# Side-chain replacements in a minibinder against Pathogenicity locus

Target, Pathogenicity locus: MRIPGVGKSIAHDLMNIGYHSVDDLKGEDPEEMYSKLCVFQGGHVDRCVLYVFRCAVYFSENEVHDPELLKWWNWKD

Starting minibinder: MSEEEKKKRIKELKKKLKKELKEARKEGLPSAAELAIMALNLLNSPGISPDDKIAIGENAEEPVEEEIQEHQQHQ

Predicted complex (target, then binder):
């Protein structure tokens, strides 16, 4: 499954913290996902990964997507 | 890809993004400059795997380059 901004490495990271498919992201909280990854990695993870997670949850919760919302950098606070 | 190849790719991405950041600032392209800064911060971050740095960094570099090229074509 191809999620924008999510390559093989982030896909593996997501599986390691309990998200094994796009459907597992539906209804999830990107802040919580980010926190789980920081715990798994043993420290701070760059905030851009939070933006990628916001984009990934949006992707999972919608069948039709706004092209601008598929750009992870648009999810910056 | 070996760990040495990943390190080399990351170094190349940093070099390209640094050049693009200077160009975006010179051309008055704040959106491209901001994205380049975000990508460079990620590539310099200690908590991100080399595979993630490459995936996210390459994804960010393309639109930076495209915005600069589009602006220069309309000069």
């Amino acid at each position: 499954m191809r999620i924008p901004g999510v390559g093989k490495s982030i896909a593996h990271d997501l599986m390691n913290i309990g998200y094994h498919s796009v459907d597992d992201l539906k209804g999830e909280d990107p802040e919580e996902m980010y926190s789980k990854l920081c715990v798994f990695q043993g420290g701070h993870v760059d905030r851009c990964v939070l933006y990628v997670f916001r984009c990934a949850v949006y992707f999972s919760e919608n069948e039709v997507h706004d092209p601008e919302l598929l750009k992870w950098w648009n999810w910056k606070d | 890809m070996s760990e040495e190849e990943k390190k080399k790719r990351i170094k190349e991405l940093k070099k390209k993004l640094k050049k693009e950041l200077k160009e975006a600032r010179k051309e008055g392209l704040p959106s491209a400059a901001e994205l380049a800064i975000m990508a460079l911060n990620l590539l310099n971050s200690p908590g991100i795997s080399p595979d993630d740095k490459i995936a996210i960094g390459e994804n960010a570099e393309e639109p930076v380059e495209e915005e600069i090229q589009e602006h220069q074509q309309h000069q």

Every structure and binding outcome here is a computer prediction, with nothing measured at the bench.

1. Problem: What does M38I, in the binder's second helix, do to the starting design? Solution: It is predicted to diminish binding. M38 lies against target C48, Y51 and K76, whereas the isoleucine candidate has no reliable bound structure. A shorter, branched side chain may be unable to follow the surface that flexible methionine reaches. The starting design remains the running best.

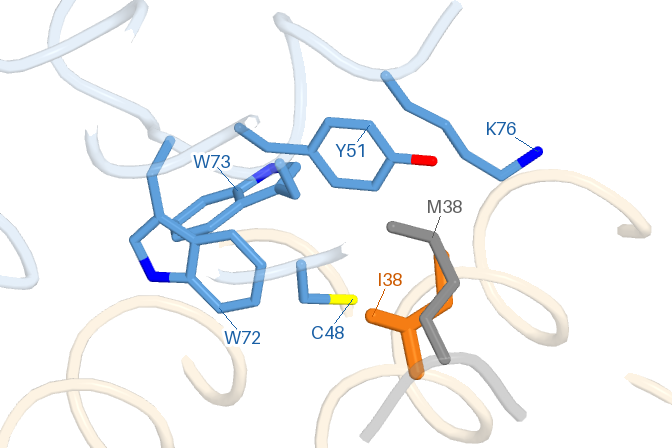
M38I beside target C48, Y51 and K76, with the old side chain gray, the new one orange and target residues blue. Throughout, dashed lines are the polar contacts of just the one model drawn; the text counts only contacts that most of the models share.

2. Problem: How does the binder fare with L35R in helix 2 and D52A in helix 3? Solution: The pair comes out behind in the prediction. L35 rests on target W73, while D52 hydrogen-bonds to target S9 and the backbone of I10. Arginine adds charge to a hydrophobic contact, and alanine removes a hydrogen-bonding side chain. Either could be responsible, and the candidate's placement is too uncertain to tell.

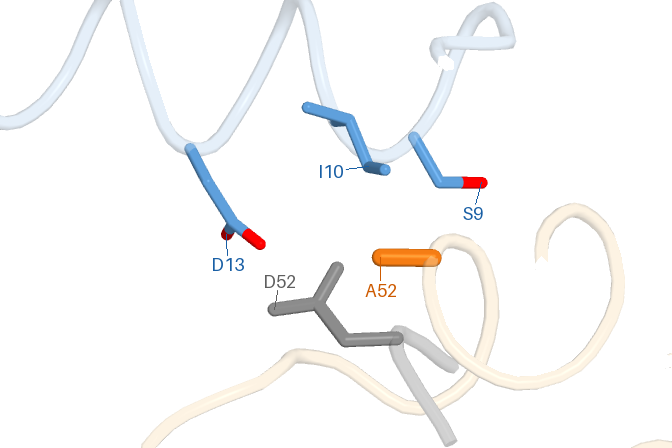
D52A with target S9, I10 and D13.

3. Problem: What about L35E on its own? Solution: Predicted binding diminishes. Leucine offers the ring of target W73 a nonpolar partner, and with glutamate no dependable complex emerges. A carboxylate probably pays too high a price for giving up water to sit against tryptophan.

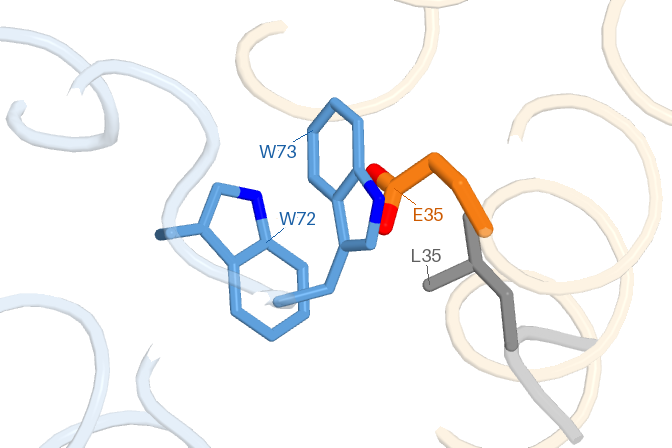
L35E near target W72 and W73.

4. Problem: What follows from D51L, early in the binder's third helix? Solution: This candidate falls behind the running best in the prediction. D51 only grazes target S9, and the leucine version cannot be placed with confidence, so the contacts do not explain the result. Aspartate often stabilizes the start of a helix, which could matter here.

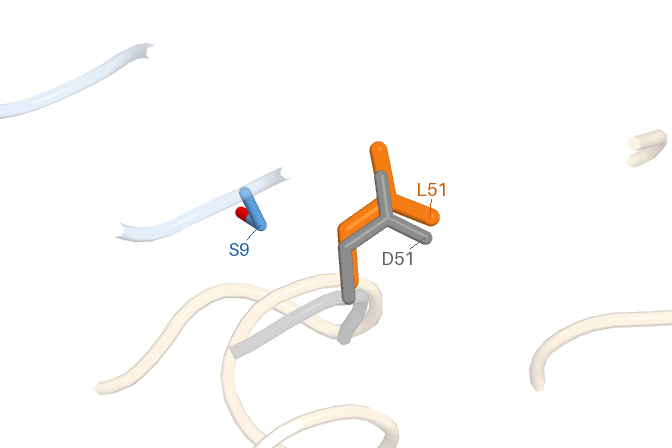
D51L next to target S9.

5. Problem: How does M38L in helix 2 compare with the running best? Solution: It comes out behind in the prediction. No trustworthy arrangement replaces methionine's contacts with target C48, Y51 and K76. Since leucine and isoleucine both fall short, hydrophobicity alone seems insufficient, and methionine's reach and flexibility may be what fits.

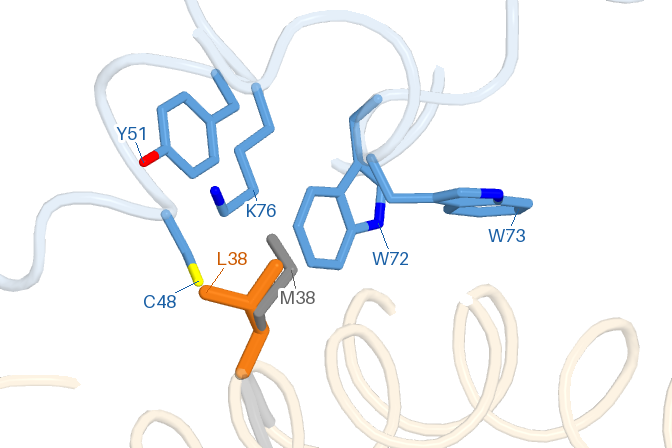
M38L among target C48, Y51, W72, W73 and K76.

6. Problem: What is the effect of G47A, in the loop between binder helices 2 and 3? Solution: The replacement is predicted to diminish binding. G47 brushes target Q41 and H44, and the alanine candidate's position is uncertain. Glycine permits backbone angles that other residues find costly, so even an added methyl group might distort the loop.

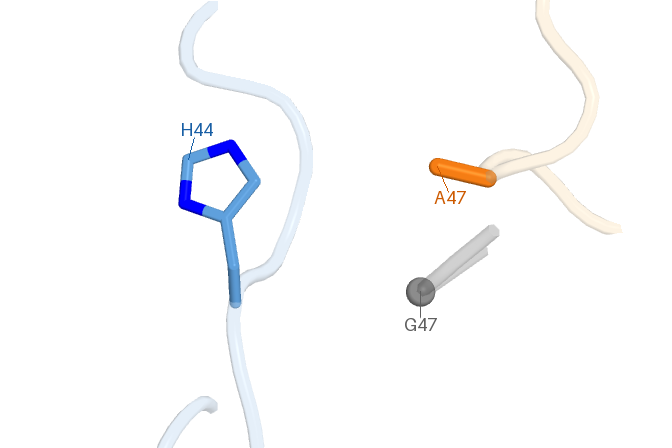
G47A close to target H44.

7. Problem: What happens when helix 3 takes both A55E and A60I? Solution: The candidate comes out far ahead in the prediction and becomes the running best. A55 scarcely reaches target G7, but E55 hydrogen-bonds to the backbone of target G7, K8, S9 and I10. These residues lead into a helix, where exposed backbone NH groups suit a carboxylate. I60 keeps alanine's contact with target W72 and offers more nonpolar surface. Binder L42, S45 and G47 also engage target D46, while binder S49 and D52 give up some contacts around target S9 and I10. Because the replacements arrive together, neither can claim the gain alone.

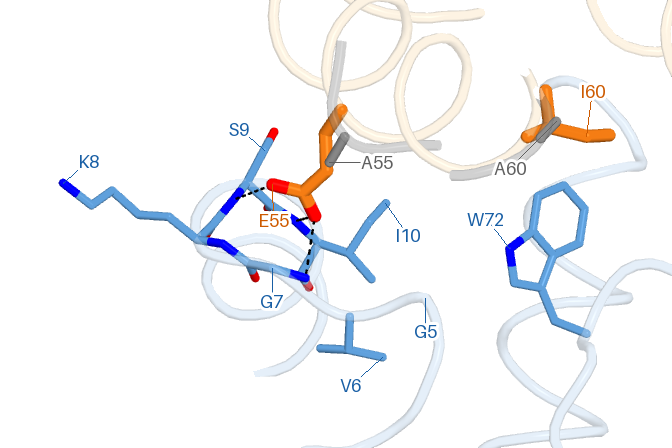
A55E and A60I with target G5 through I10 and W72.

8. Problem: Where does N41I, in helix 2, leave the new running best? Solution: The candidate lands far behind in the prediction and is set aside. N41 makes only glancing contact with target D46, and the isoleucine version yields no credible complex. A branched, nonpolar group may sit poorly beside that aspartate, though so slight a contact does not explain so large a loss.

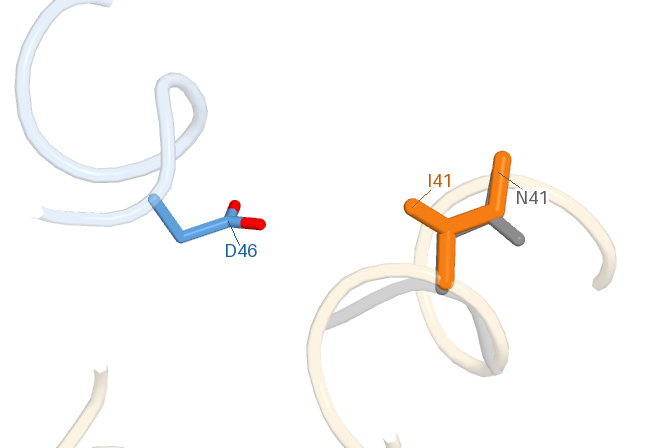
N41I, laid onto the earlier design's pose, beside target D46.

9. Problem: What does I48L do in the binder's loop? Solution: It is predicted to boost binding greatly and is carried forward. Both side chains lie against target D46, so the differences appear around them. Binder S45 gains a hydrogen bond to target D46 and binder I56 meets target C48, while binder M38, L42 and D52 lose packing against target C48, D46 and I10, respectively. Leucine branches farther from the backbone, which may let the loop settle more comfortably.

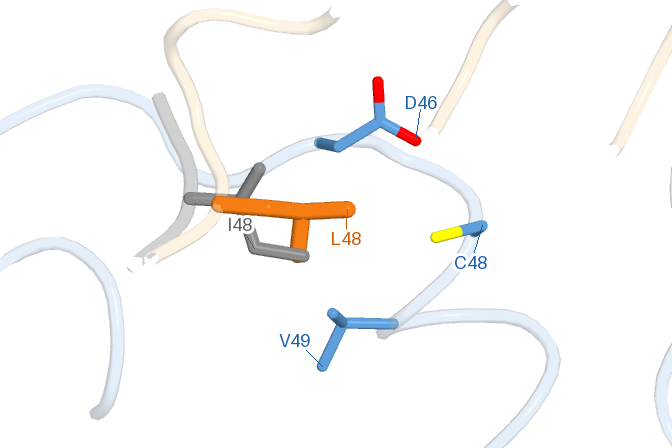
I48L with target D46, C48 and V49.

10. Problem: How does the running best respond to D52H in helix 3? Solution: The candidate comes out ahead in the prediction, so H52 is kept. D52 hydrogen-bonds to target S9 but holds its negative charge close to target D13. Histidine rests against S9 and hydrogen-bonds to D13, plausibly turning a repulsion into an attraction. Binder E55 adds a hydrogen bond to target S9, although binder M38 and S45 lose some packing.

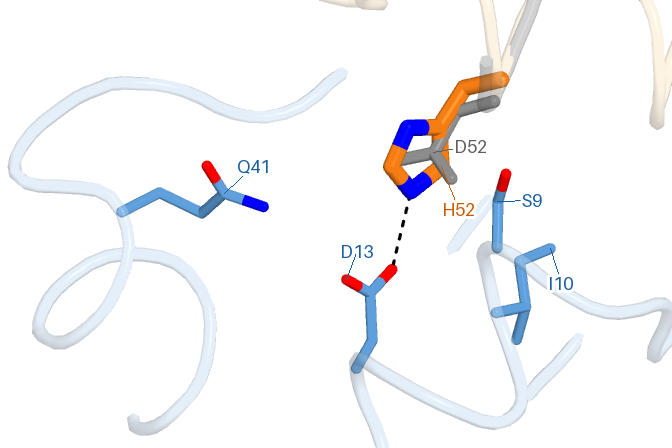
D52H alongside target S9, I10 and D13.

11. Problem: What comes of combining M38F in helix 2 with E55Y in helix 3? Solution: Predicted binding diminishes sharply. In the running best, M38 sits against target W72 and W73, and E55 holds the target backbone from G7 to I10. The candidate has no convincing bound arrangement. Tyrosine cannot reproduce a carboxylate's hydrogen bonds, and phenylalanine may crowd the tryptophans, but their effects cannot be separated here.

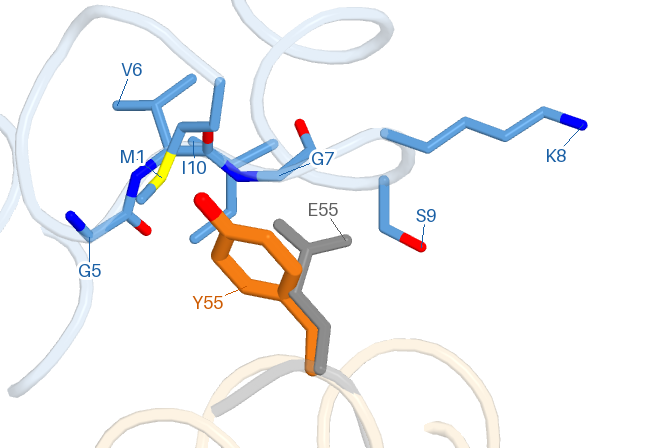
E55Y, laid onto the earlier design's pose, near target G5 through I10.

12. Problem: What do H52D and I56L do together in helix 3? Solution: They finish about level in the prediction, and the running best stands. D52 again hydrogen-bonds to target S9 and sits near the like charge of target D13. L56 keeps isoleucine's contacts with target I10 and W72 and adds target V52, while binder M38 and L42 gain packing. Since histidine alone is favored over aspartate, the extra packing may offset the reversal, though I56L is not tested separately.

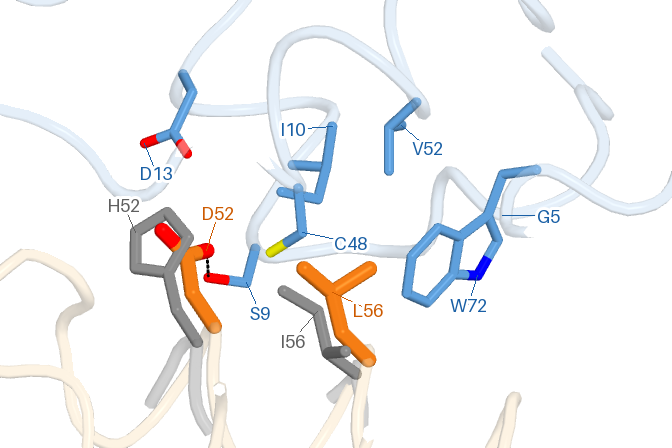
H52D and I56L with target S9, I10, D13, V52 and W72.

13. Problem: How does E55T in helix 3 fare? Solution: It comes out far behind in the prediction. Glutamate reaches the target backbone from G7 to I10, whereas the threonine candidate cannot be reliably positioned. Threonine can form hydrogen bonds, but it is short and uncharged. This single replacement suggests that the site depends on glutamate's length, its charge or both.

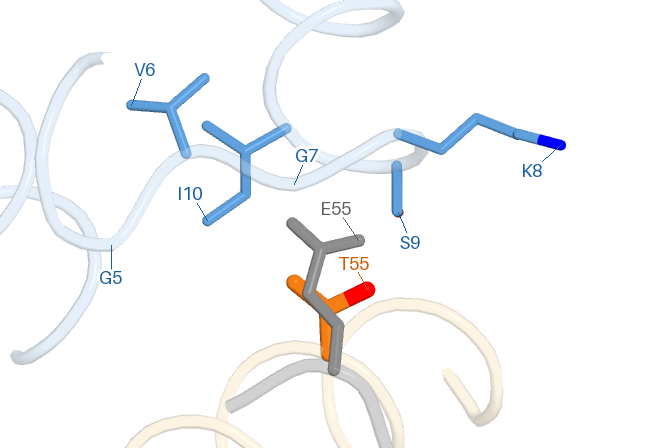
E55T beside target G7, K8, S9 and I10.

14. Problem: What is the result of I60Y, farther along helix 3? Solution: The replacement is predicted to diminish binding greatly. I60 leans on target W72, and with tyrosine the complex is left uncertain. Both alanine and isoleucine make this contact, so a long, rigid ring may simply need more room than is available.

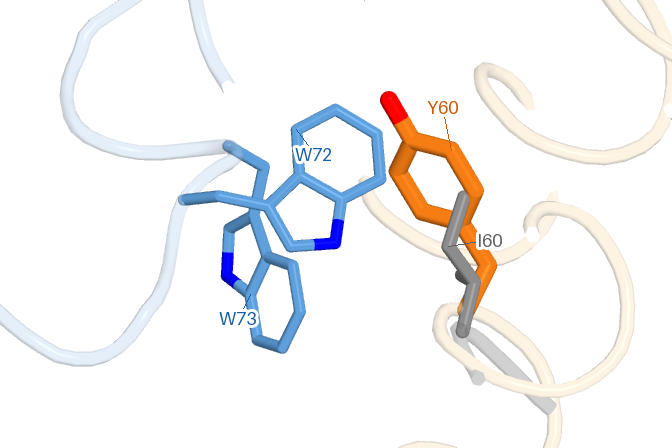
I60Y, laid onto the earlier design's pose, with target W72 and W73.

15. Problem: What if helix 3 carries I56N and I60P? Solution: The prediction puts this candidate far behind. I56 contacts target I10 and W72, and I60 also meets W72, but the new pair gives no dependable structure of the complex. Asparagine brings a polar group to a nonpolar patch, and proline tends to break helices. Either or both could account for the loss.

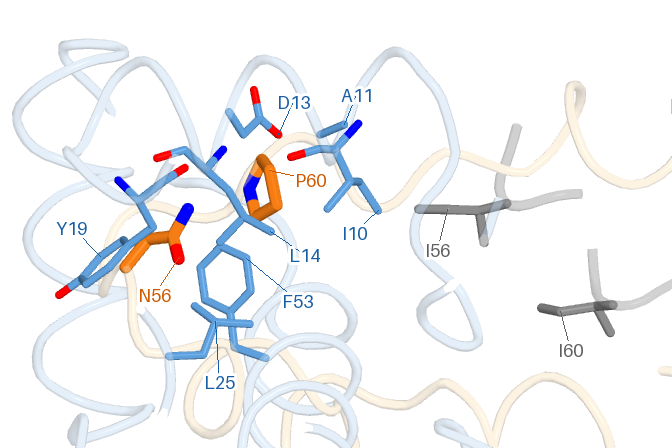
I56N and I60P, laid onto the earlier design's pose, with target residues including I10, D13 and L14.

16. Problem: What does L48I, a return to the starting loop residue, do at this stage? Solution: It is predicted to diminish binding steeply. L48 now touches both target D46 and C48, while isoleucine keeps only D46. Binder S45 and G47 lose their hydrogen bonds to D46, and binder E55 loses a bond to target S9. Added packing by binder M38 and L42 evidently does not compensate, which supports the idea that leucine helps position the loop.

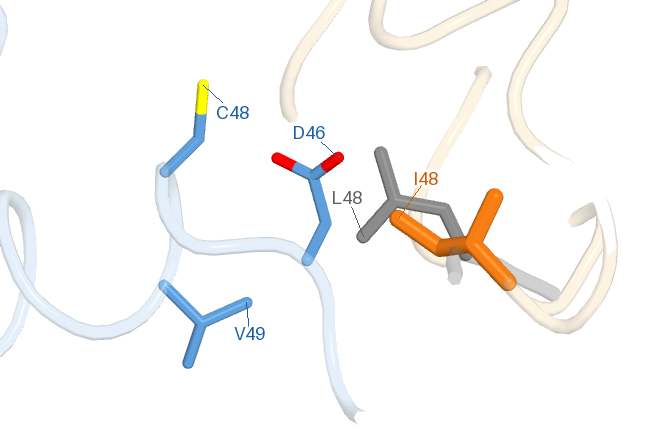
L48I near target D46, C48 and V49.

17. Problem: How does I56V in helix 3 compare? Solution: Predicted binding is essentially unchanged, and I56 stays. Isoleucine fits against target I10 and W72, which the smaller valine only skims, while binder I60 picks up target W73. The position appears to tolerate a smaller hydrophobic residue, perhaps because nearby packing adjusts.

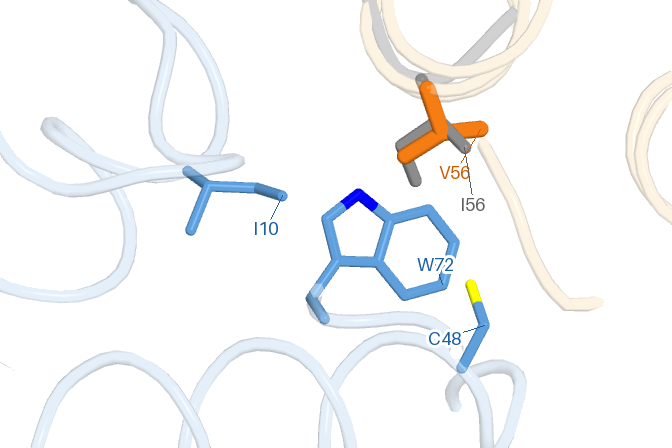
I56V with target I10, C48 and W72.

18. Problem: What happens with P63E, later in helix 3? Solution: The candidate roughly ties in the prediction and is not carried forward. Glutamate preserves proline's contact with target W73 and adds a salt bridge to target K71, and binder I60 also reaches W73. Surface salt bridges often yield little because both charges are already well hydrated, which may be the case here.

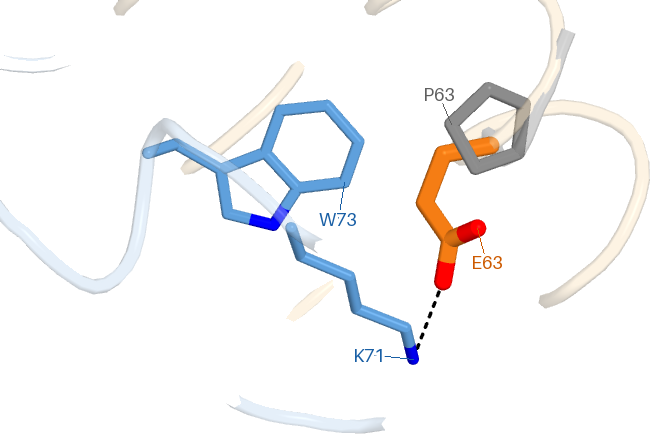
P63E beside target K71 and W73.

19. Problem: What does L35Y do in helix 2? Solution: It comes out far behind in the prediction. Tyrosine lies against target W73, as leucine does, and also hydrogen-bonds to it. Binder H52 gains a hydrogen bond to target S9 as binder E55 loses one, and binder I60 meets target W73. These contacts do not explain the large drop, a reminder that an added hydrogen bond need not improve a design.

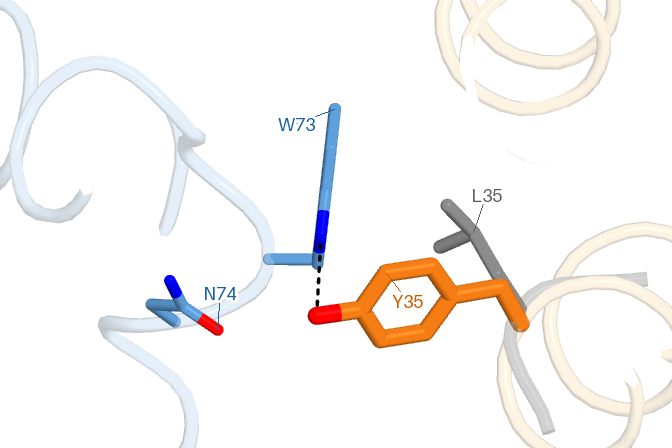
L35Y next to target W73 and N74.

The overall best is candidate 10, which carries I48L, D52H, A55E and A60I. It comes out far ahead of the starting design in the prediction, and its interface is modelled with confidence.

Final minibinder: MSEEEKKKRIKELKKKLKKELKEARKEGLPSAAELAIMALNLLNSPGLSPDHKIEIGENIEEPVEEEIQEHQQHQ

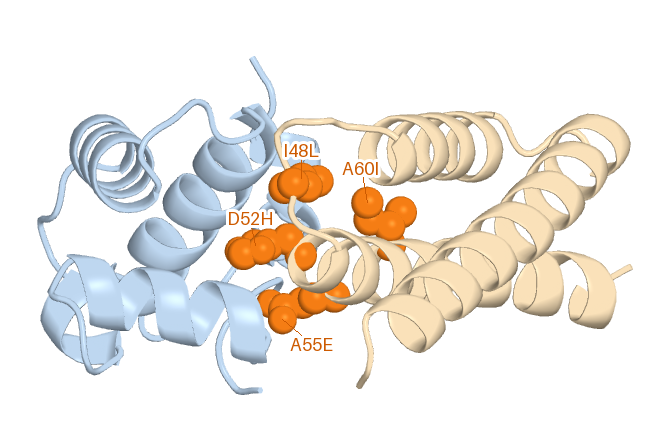
The whole final complex, with the target pale blue, the binder pale orange and side chains that differ from the start as orange spheres.

The predictions favor a binder that engages three parts of this target. Where target G7 to I10 lead into a helix, they favor glutamate at binder position 55 to accept hydrogen bonds from the backbone. Nearby, histidine at binder position 52 suits target D13 better than aspartate does when nothing else changes. Around target D46 and C48, they favor a binder loop with leucine at 48 and glycine at 47, arranged so that the G47 backbone and S45 hydrogen-bond to D46.

Against target W72 and W73, the preference is for mostly nonpolar side chains of moderate size: binder L35, M38, I56 and I60, with N59 supplying a hydrogen bond. There is some freedom at binder position 56, where valine serves about as well, and at 63, where glutamate matches proline.

The predictions argue against glutamate at binder position 35, tyrosine at 35 or 60, leucine or isoleucine at 38, isoleucine at 41 or 48, and threonine at 55. They also favor keeping binder N41 and D51, even though both seem to make little contact with the target.